# Side-chain replacements in a minibinder against a GyrI-like domain

The surface covered by the binder spans a proline-containing helix, a patch of β-strands with aromatic side chains nearby, and a loop of small residues that offers backbone groups for hydrogen bonding. It belongs to a GyrI-like small molecule binding domain-containing protein from Hyphomicrobiales. The binder has 70 residues, arranged in four strands and a helix. All structures and outcomes here are computed by a prediction model, and real binding may differ.

Target sequence: MLPVTETAFPGAGLSVPQVVVREATPCVAIAASGPMVDLPRFAPPLFPRLHAWMAEKGLEGTAGLFRYRGFHSSGDVDLEVATLLTAPAAGEGEVIAGELPAGRYVMATYTGPYDRLYDAFCMLSGWLCGRGLIADEINGPDGRFPACQVEIYRVSPADTGEPARWETDLLLKLAD

Starting binder sequence: MKLEIKDIEFEAEPAAIVVKIEAGDRELWGFITYRGFRAFDEELSEEELEELKREVEKAFEEYLRELERR

Predicted structure:
Amino acid sequence: MLPVTETAFPGAGLSVPQVVVREATPCVAIAASGPMVDLPRFAPPLFPRLHAWMAEKGLEGTAGLFRYRGFHSSGDVDLEVATLLTAPAAGEGEVIAGELPAGRYVMATYTGPYDRLYDAFCMLSGWLCGRGLIADEINGPDGRFPACQVEIYRVSPADTGEPARWETDLLLKLAD
Amino acid sequence: MKLEIKDIEFEAEPAAIVVKIEAGDRELWGFITYRGFRAFDEELSEEELEELKREVEKAFEEYLRELERR
Repeated sequence: MLPVTETAFPGAGLSVPQVVVREATPCVAIAASGPMVDLPRFAPPLFPRLHAWMAEKGLEGTAGLFRYRGFHSSGDVDLEVATLLTAPAAGEGEVIAGELPAGRYVMATYTGPYDRLYDAFCMLSGWLCGRGLIADEINGPDGRFPACQVEIYRVSPADTGEPARWETDLLLKLAD
Repeated sequence: MKLEIKDIEFEAEPAAIVVKIEAGDRELWGFITYRGFRAFDEELSEEELEELKREVEKAFEEYLRELERR
């Protein structure tokens, strides 16, 4: 099978991966943990919960995202469902104030429906490995714990109902 | 201009909950997102969109309770 290319289908596919330098980016989040297989059940509903809190505080975000904190050997995942902000905000209760750390990242943008996100991230990881780049993570017998691994839903159902137009930035922070 | 909502169904996607609405003999689609409920139907008035949002939010609370059961 041929690798995914930028031009395989107009408006769909995975961009050529690259190393980018990012500034710290503020966010607010709700954390959850559970089996990876249950992620579709427990994670997406946290977006409207976070939105309700943000609306009450008069806060507006620029994009929703998942931030993966841990992939346990047990099959559990530690996840944050978050919304990016243009300026820092304080957390409250279950809502955590946070930030995506500054530094170097490998990045690619996936265009299209969400059912191929896993494949897209696997290709990004393969590119990282083939370039000899080192992820900023703790990796051991209990699991893999990246400093910052995110899926940023830059163009999403919040913007358009057409799945072919959705854009998701996939990022993994590199060791410095 | 009231919608005759007969059924509301939900399906999770990573960035949103997809909402299918049966209203009268119309099928409407919406999304519960990080910025709230969105419907991309050019034929709905602002008043109808607000009614739809209220009904979807009520149904969504019941959906969440059902998810907690297993």

Each mutant is made from the running best, initially the starting design, and compared with it. Replacements always refer to the binder.

## The binder loops facing the target's strands

P14V is predicted to be damaging. Binder Pro14, in the loop after the first strand, rests against target Tyr114 and Tyr153, and valine keeps both partners. The contacts do not explain the decline, although proline may help to hold the loop's shape.

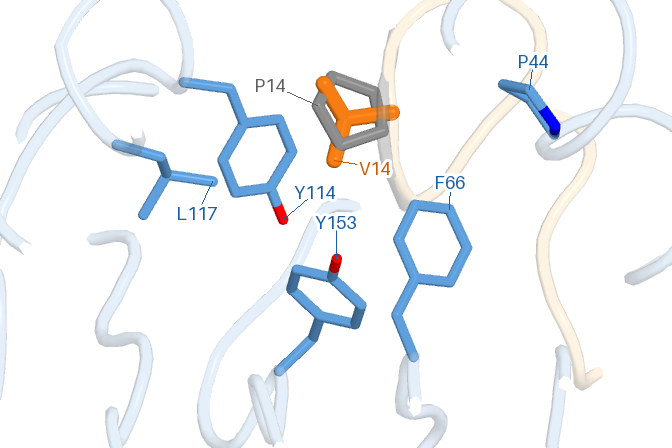
P14V is shown near Tyr114 and Tyr153, with the old side chain gray, the new one orange and target residues blue. Here and below, any dashes link polar atoms that lie close in one sampled model; the description keeps to bonds found in a majority of the models.

The R35Y mutant is far inferior by the score. Binder Arg35, a loop residue, only grazes target His51, Gly61 and Ala158, yet with tyrosine the binder cannot be placed reliably. The position may need arginine's charge or flexibility.

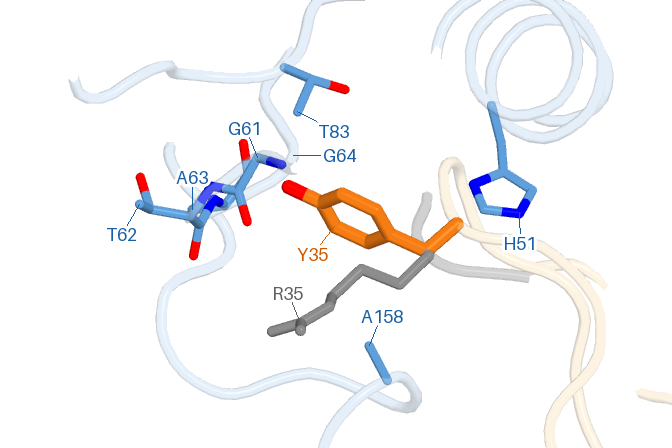
R35Y is laid onto the earlier design's pose, near target His51, Gly61 and Ala158.

## The target helix and the Pro157–Gly161 loop

I17W is predicted to be severely damaging. Ile17, on the binder's second strand, lies against Pro44 and Pro45 of the target helix, and the mutant yields no dependable arrangement of the complex. An indole is probably too large for a site where a compact aliphatic group meets the proline rings.

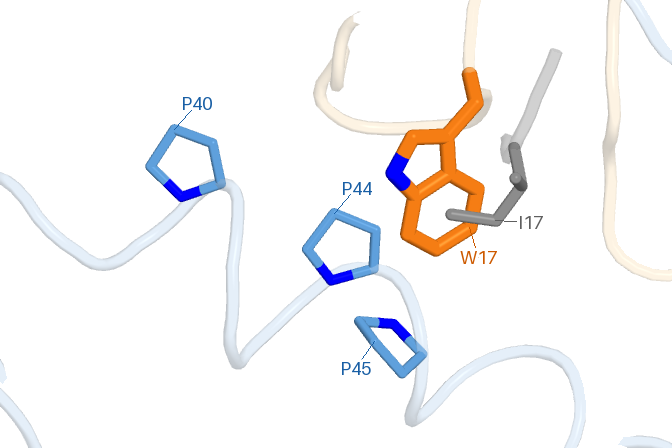
I17W is shown with target Pro40, Pro44 and Pro45.

By the score, F40L is inferior to the running best. Binder Phe40 extends from a loop along target Pro157, Asp159, Thr160 and Gly161, whereas leucine reaches only Gly161. It may leave a hydrophobic group poorly buried beside polar backbone.

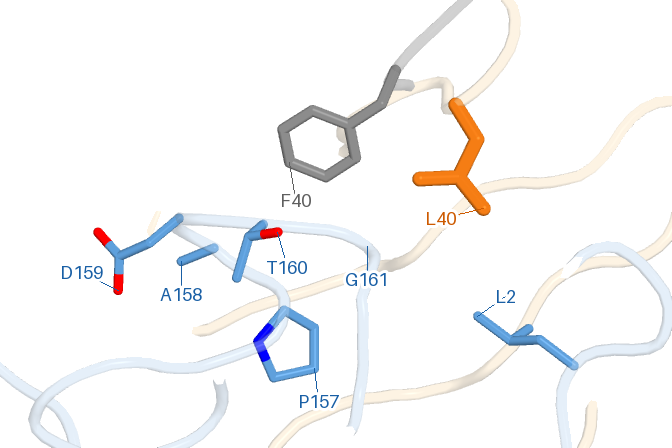
F40L is shown beside the target loop from Pro157 to Gly161.

The replacement A12K is predicted to be highly damaging. Ala12, on the binder's first strand, sets its methyl group against target Pro44. With lysine the binding geometry becomes uncertain, suggesting that a long, charged chain is hard to accommodate here.

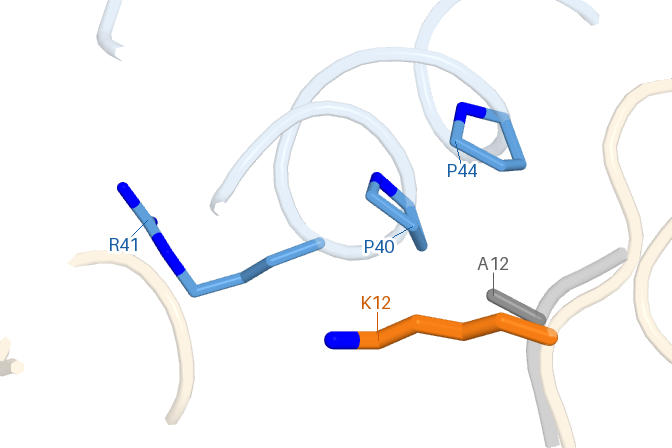
A12K is shown with target Pro40, Arg41 and Pro44.

F40V gives a mutant that is inferior by the score. Valine gives up the phenyl ring's contacts along the target loop and merely brushes Gly161. Binder Arg38 gains a contact with target Thr160, which apparently does not compensate.

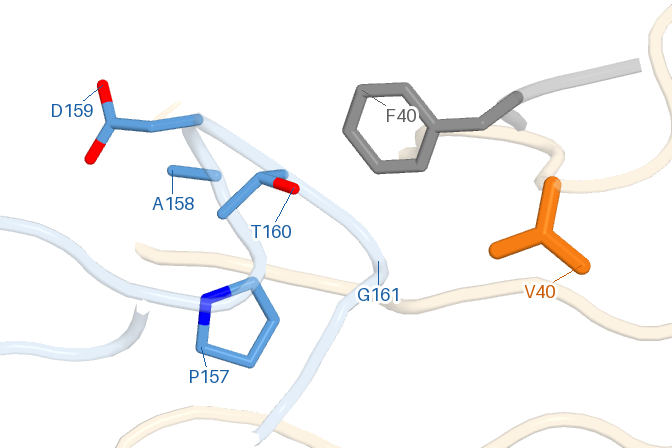
F40V is shown with target residues Pro157 to Gly161.

F40K is predicted to be tolerated, with essentially no change, and the starting design remains the running best. Like leucine, lysine retains only target Gly161 among the partners of phenylalanine. Their different outcomes suggest that polarity matters here, since a charged tip can remain comfortably in water.

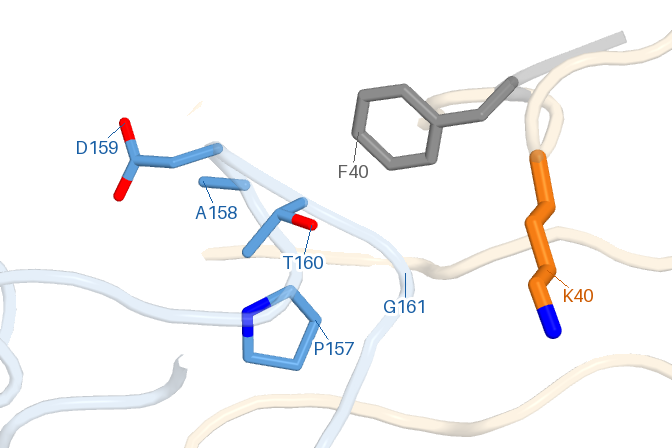
F40K is shown next to target Pro157, Asp159, Thr160 and Gly161.

F40Y is predicted to be advantageous and is carried forward in the running best. Tyrosine still lies against target Asp159, Thr160 and Gly161, and adds hydrogen bonds to the backbone of Pro157, Ala158, Asp159 and Thr160. The added hydroxyl plausibly satisfies polar groups that phenylalanine could only cover.

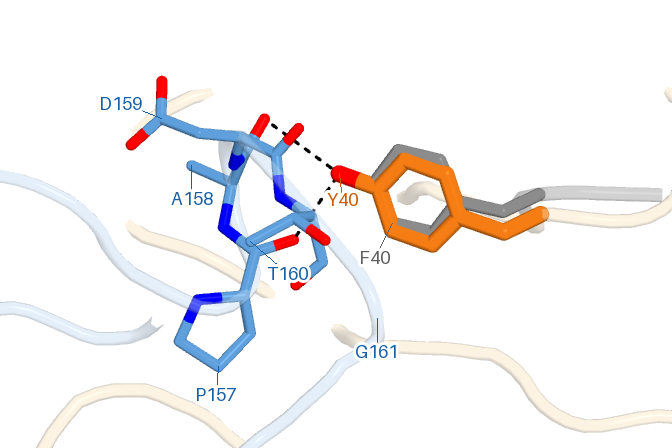
F40Y is shown along target residues Pro157 to Gly161.

## The binder's first strand

Made on the Tyr40 background, A12R is far inferior by the score. Arginine touches target Arg41 and Pro45 as well as alanine's partner Pro44, while binder Pro14 loses a contact with target Leu117. Together with the lysine result, this points to crowding or to repulsion from target Arg41, outweighing the added contact.

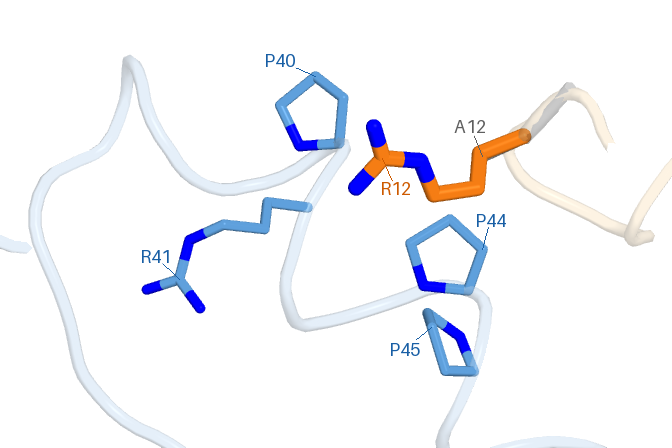
A12R is shown with target Arg41, Pro44 and Pro45.

The neighbouring replacement, E13Y, is predicted to be damaging. Binder Glu13 makes only glancing contact with target Pro44 and Tyr114, whereas tyrosine settles against target Tyr114 and Trp166. Binder Pro14 again parts from target Leu117, so the new aromatic contacts may come at the expense of the adjoining loop's fit.

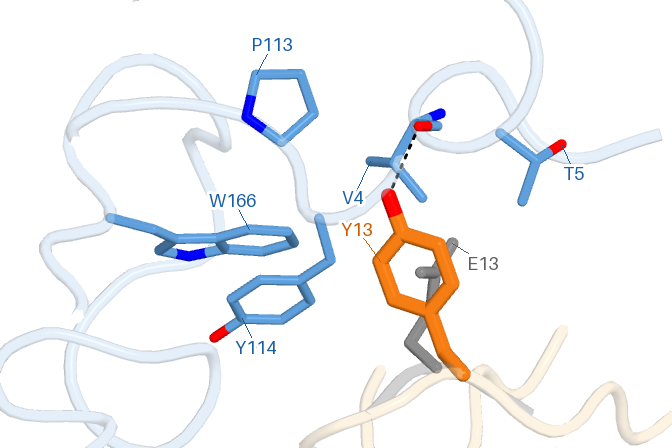
E13Y is shown with target Pro113, Tyr114 and Trp166.

## The surface from target Phe47 to the Ala158 loop

R38L is predicted to be strongly damaging. Arg38, on the binder's fourth strand, touches target Ala158 and hydrogen-bonds to its backbone. Leucine keeps the contact, and binder Arg35 also comes to rest on Ala158, but the hydrogen bond disappears. Loss of the side-chain donor is a likely cause of the decline.

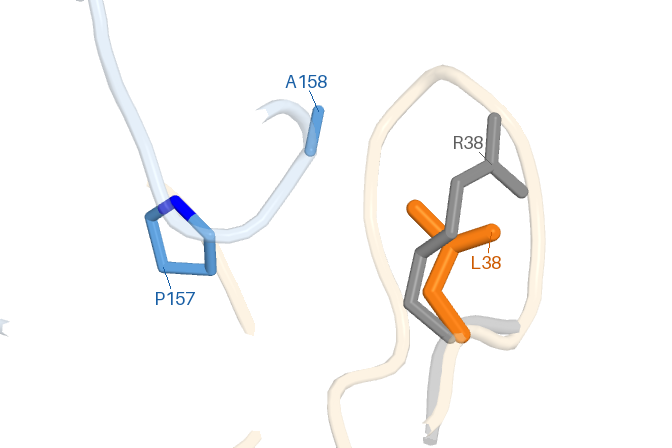
R38L is shown with target Pro157 and Ala158.

By the score, the T33F mutant is greatly inferior. Binder Thr33 sits in a loop against target Pro157 and Ala158, while phenylalanine reaches target Phe47, Tyr114, Tyr153, Ser156 and Pro157. Binder Ala15 and Arg35 gain contacts with target Phe66 and Ala158, respectively. However, binder Ala12 leaves target Pro44, and binder Pro14 leaves target Leu117 and Tyr153. The ring seems to enter the aromatic patch by displacing residues already fitted there.

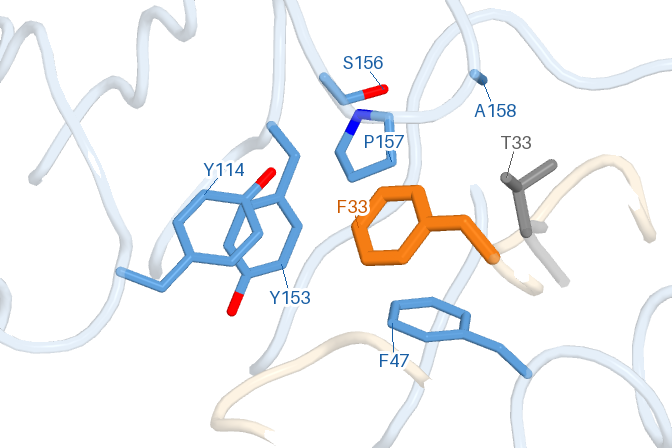
T33F is shown among target Phe47, Tyr114, Tyr153 and Pro157.

Y34W is predicted to be tolerated, but brings no clear gain and is not retained. Binder Tyr34, in the same loop, covers target Phe47, Thr62, Ala63, Gly64, Thr83 and Ala158. It hydrogen-bonds to the target backbone at Thr62 and, through its own backbone, to target His51. Tryptophan lacks these bonds but covers the same surface plus Gly61, and binder Pro14 gains target Phe66. Broad aromatic packing may offset the lost polar interactions.

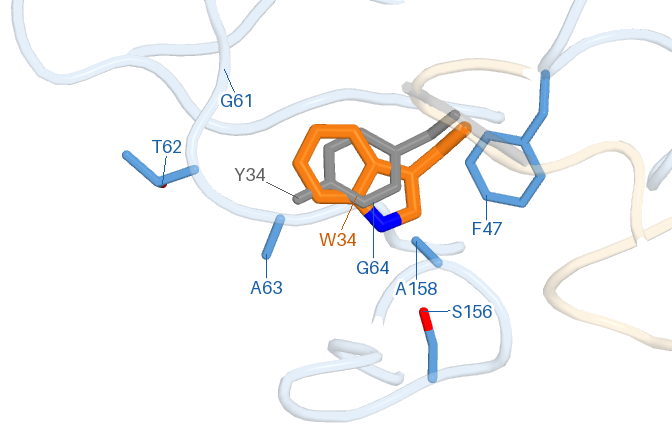
Y34W is shown with target Phe47, Gly61 to Gly64, and Ala158.

Y40D is superior by the score and becomes the running best. Aspartate gives up tyrosine's hydrogen bonds and packing along the target loop, and scarcely reaches Gly161. Meanwhile, binder Arg38 gains a hydrogen bond to the backbone of target Pro157 and a contact with Thr160. Binder Pro14 exchanges target Leu117 for Phe66, and binder Phe31 loses target Trp166. Aspartate's own contacts do not account for the gain; it may favor a solvent-exposed position or help to orient Arg38.

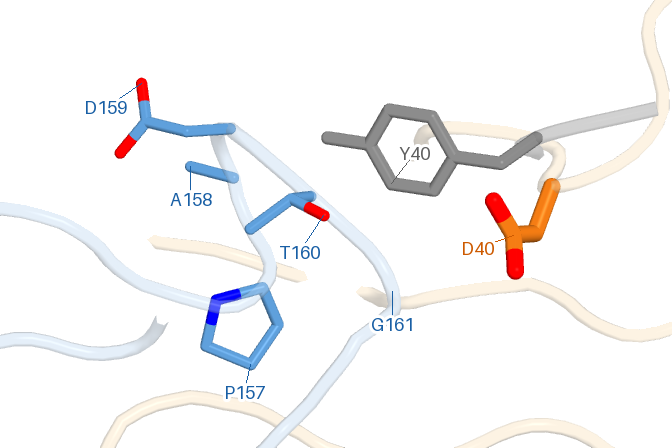
Y40D is shown beside target residues Pro157 to Gly161.

On the Asp40 background, Y34V is predicted to be damaging. Valine preserves the backbone hydrogen bond to target His51 and the contact with Phe47, but loses tyrosine's other packing and its bond to target Thr62. Binder Pro14 also separates from target Phe66. Given the tolerance of tryptophan, valine is probably too small to span this surface.

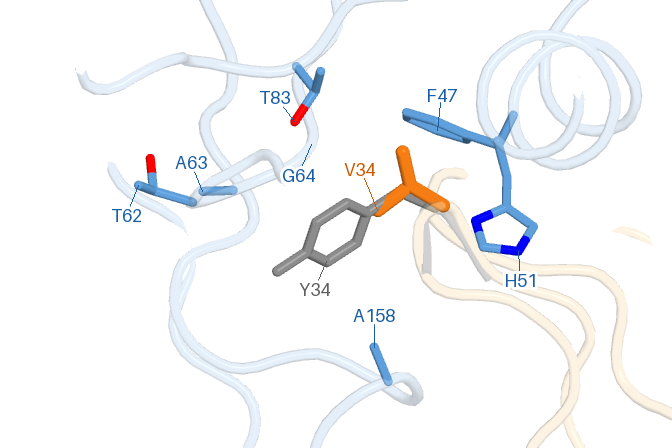
Y34V is shown with target Phe47, His51, Thr62 and Thr83.

## The interface as a whole

The best design overall differs from the start only by F40D, reached by way of tyrosine. It is superior to the starting design by the score, and its interface is predicted with confidence. In this model, binder Arg35 hydrogen-bonds to the backbone of target Ala158 and forms a salt bridge with target Asp159, while binder Glu68 pairs with target Arg49.

Final binder sequence: MKLEIKDIEFEAEPAAIVVKIEAGDRELWGFITYRGFRADDEELSEEELEELKREVEKAFEEYLRELERR

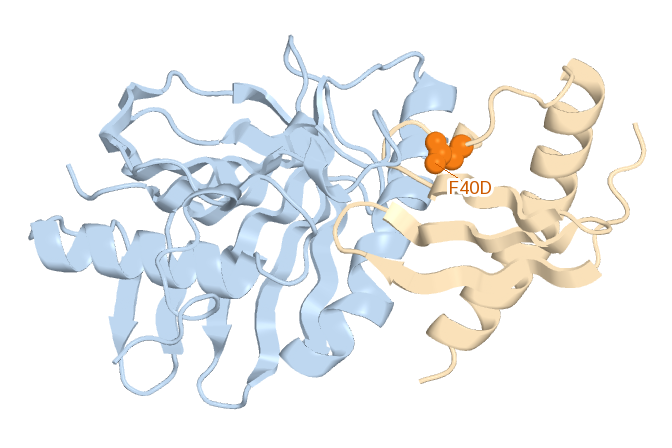
The final complex is shown with the target pale blue, the binder pale orange and the F40D side chain as orange spheres.

Against the target helix, the predictions favor compact nonpolar side chains at binder positions 12 and 17. Binder Ile32, Phe60, Leu64 and Leu67 extend this hydrophobic face, although no mutant tests them. Across the strands and aromatic patch, they favor proline at binder position 14, a small residue such as threonine at 33, and a large aromatic ring at 34. At the target's Pro157–Gly161 loop, they favor binder arginines at 35 and 38, which can donate hydrogen bonds to the backbone, and a polar group at 40, where aspartate leads and tyrosine follows.

The predictions disfavor leucine or valine at binder position 40, long cationic chains at 12, and new aromatic bulk at 13, 17, 33 or 35. On this surface, a larger side chain that adds contacts of its own is expected to be a poor trade if it dislodges its neighbours.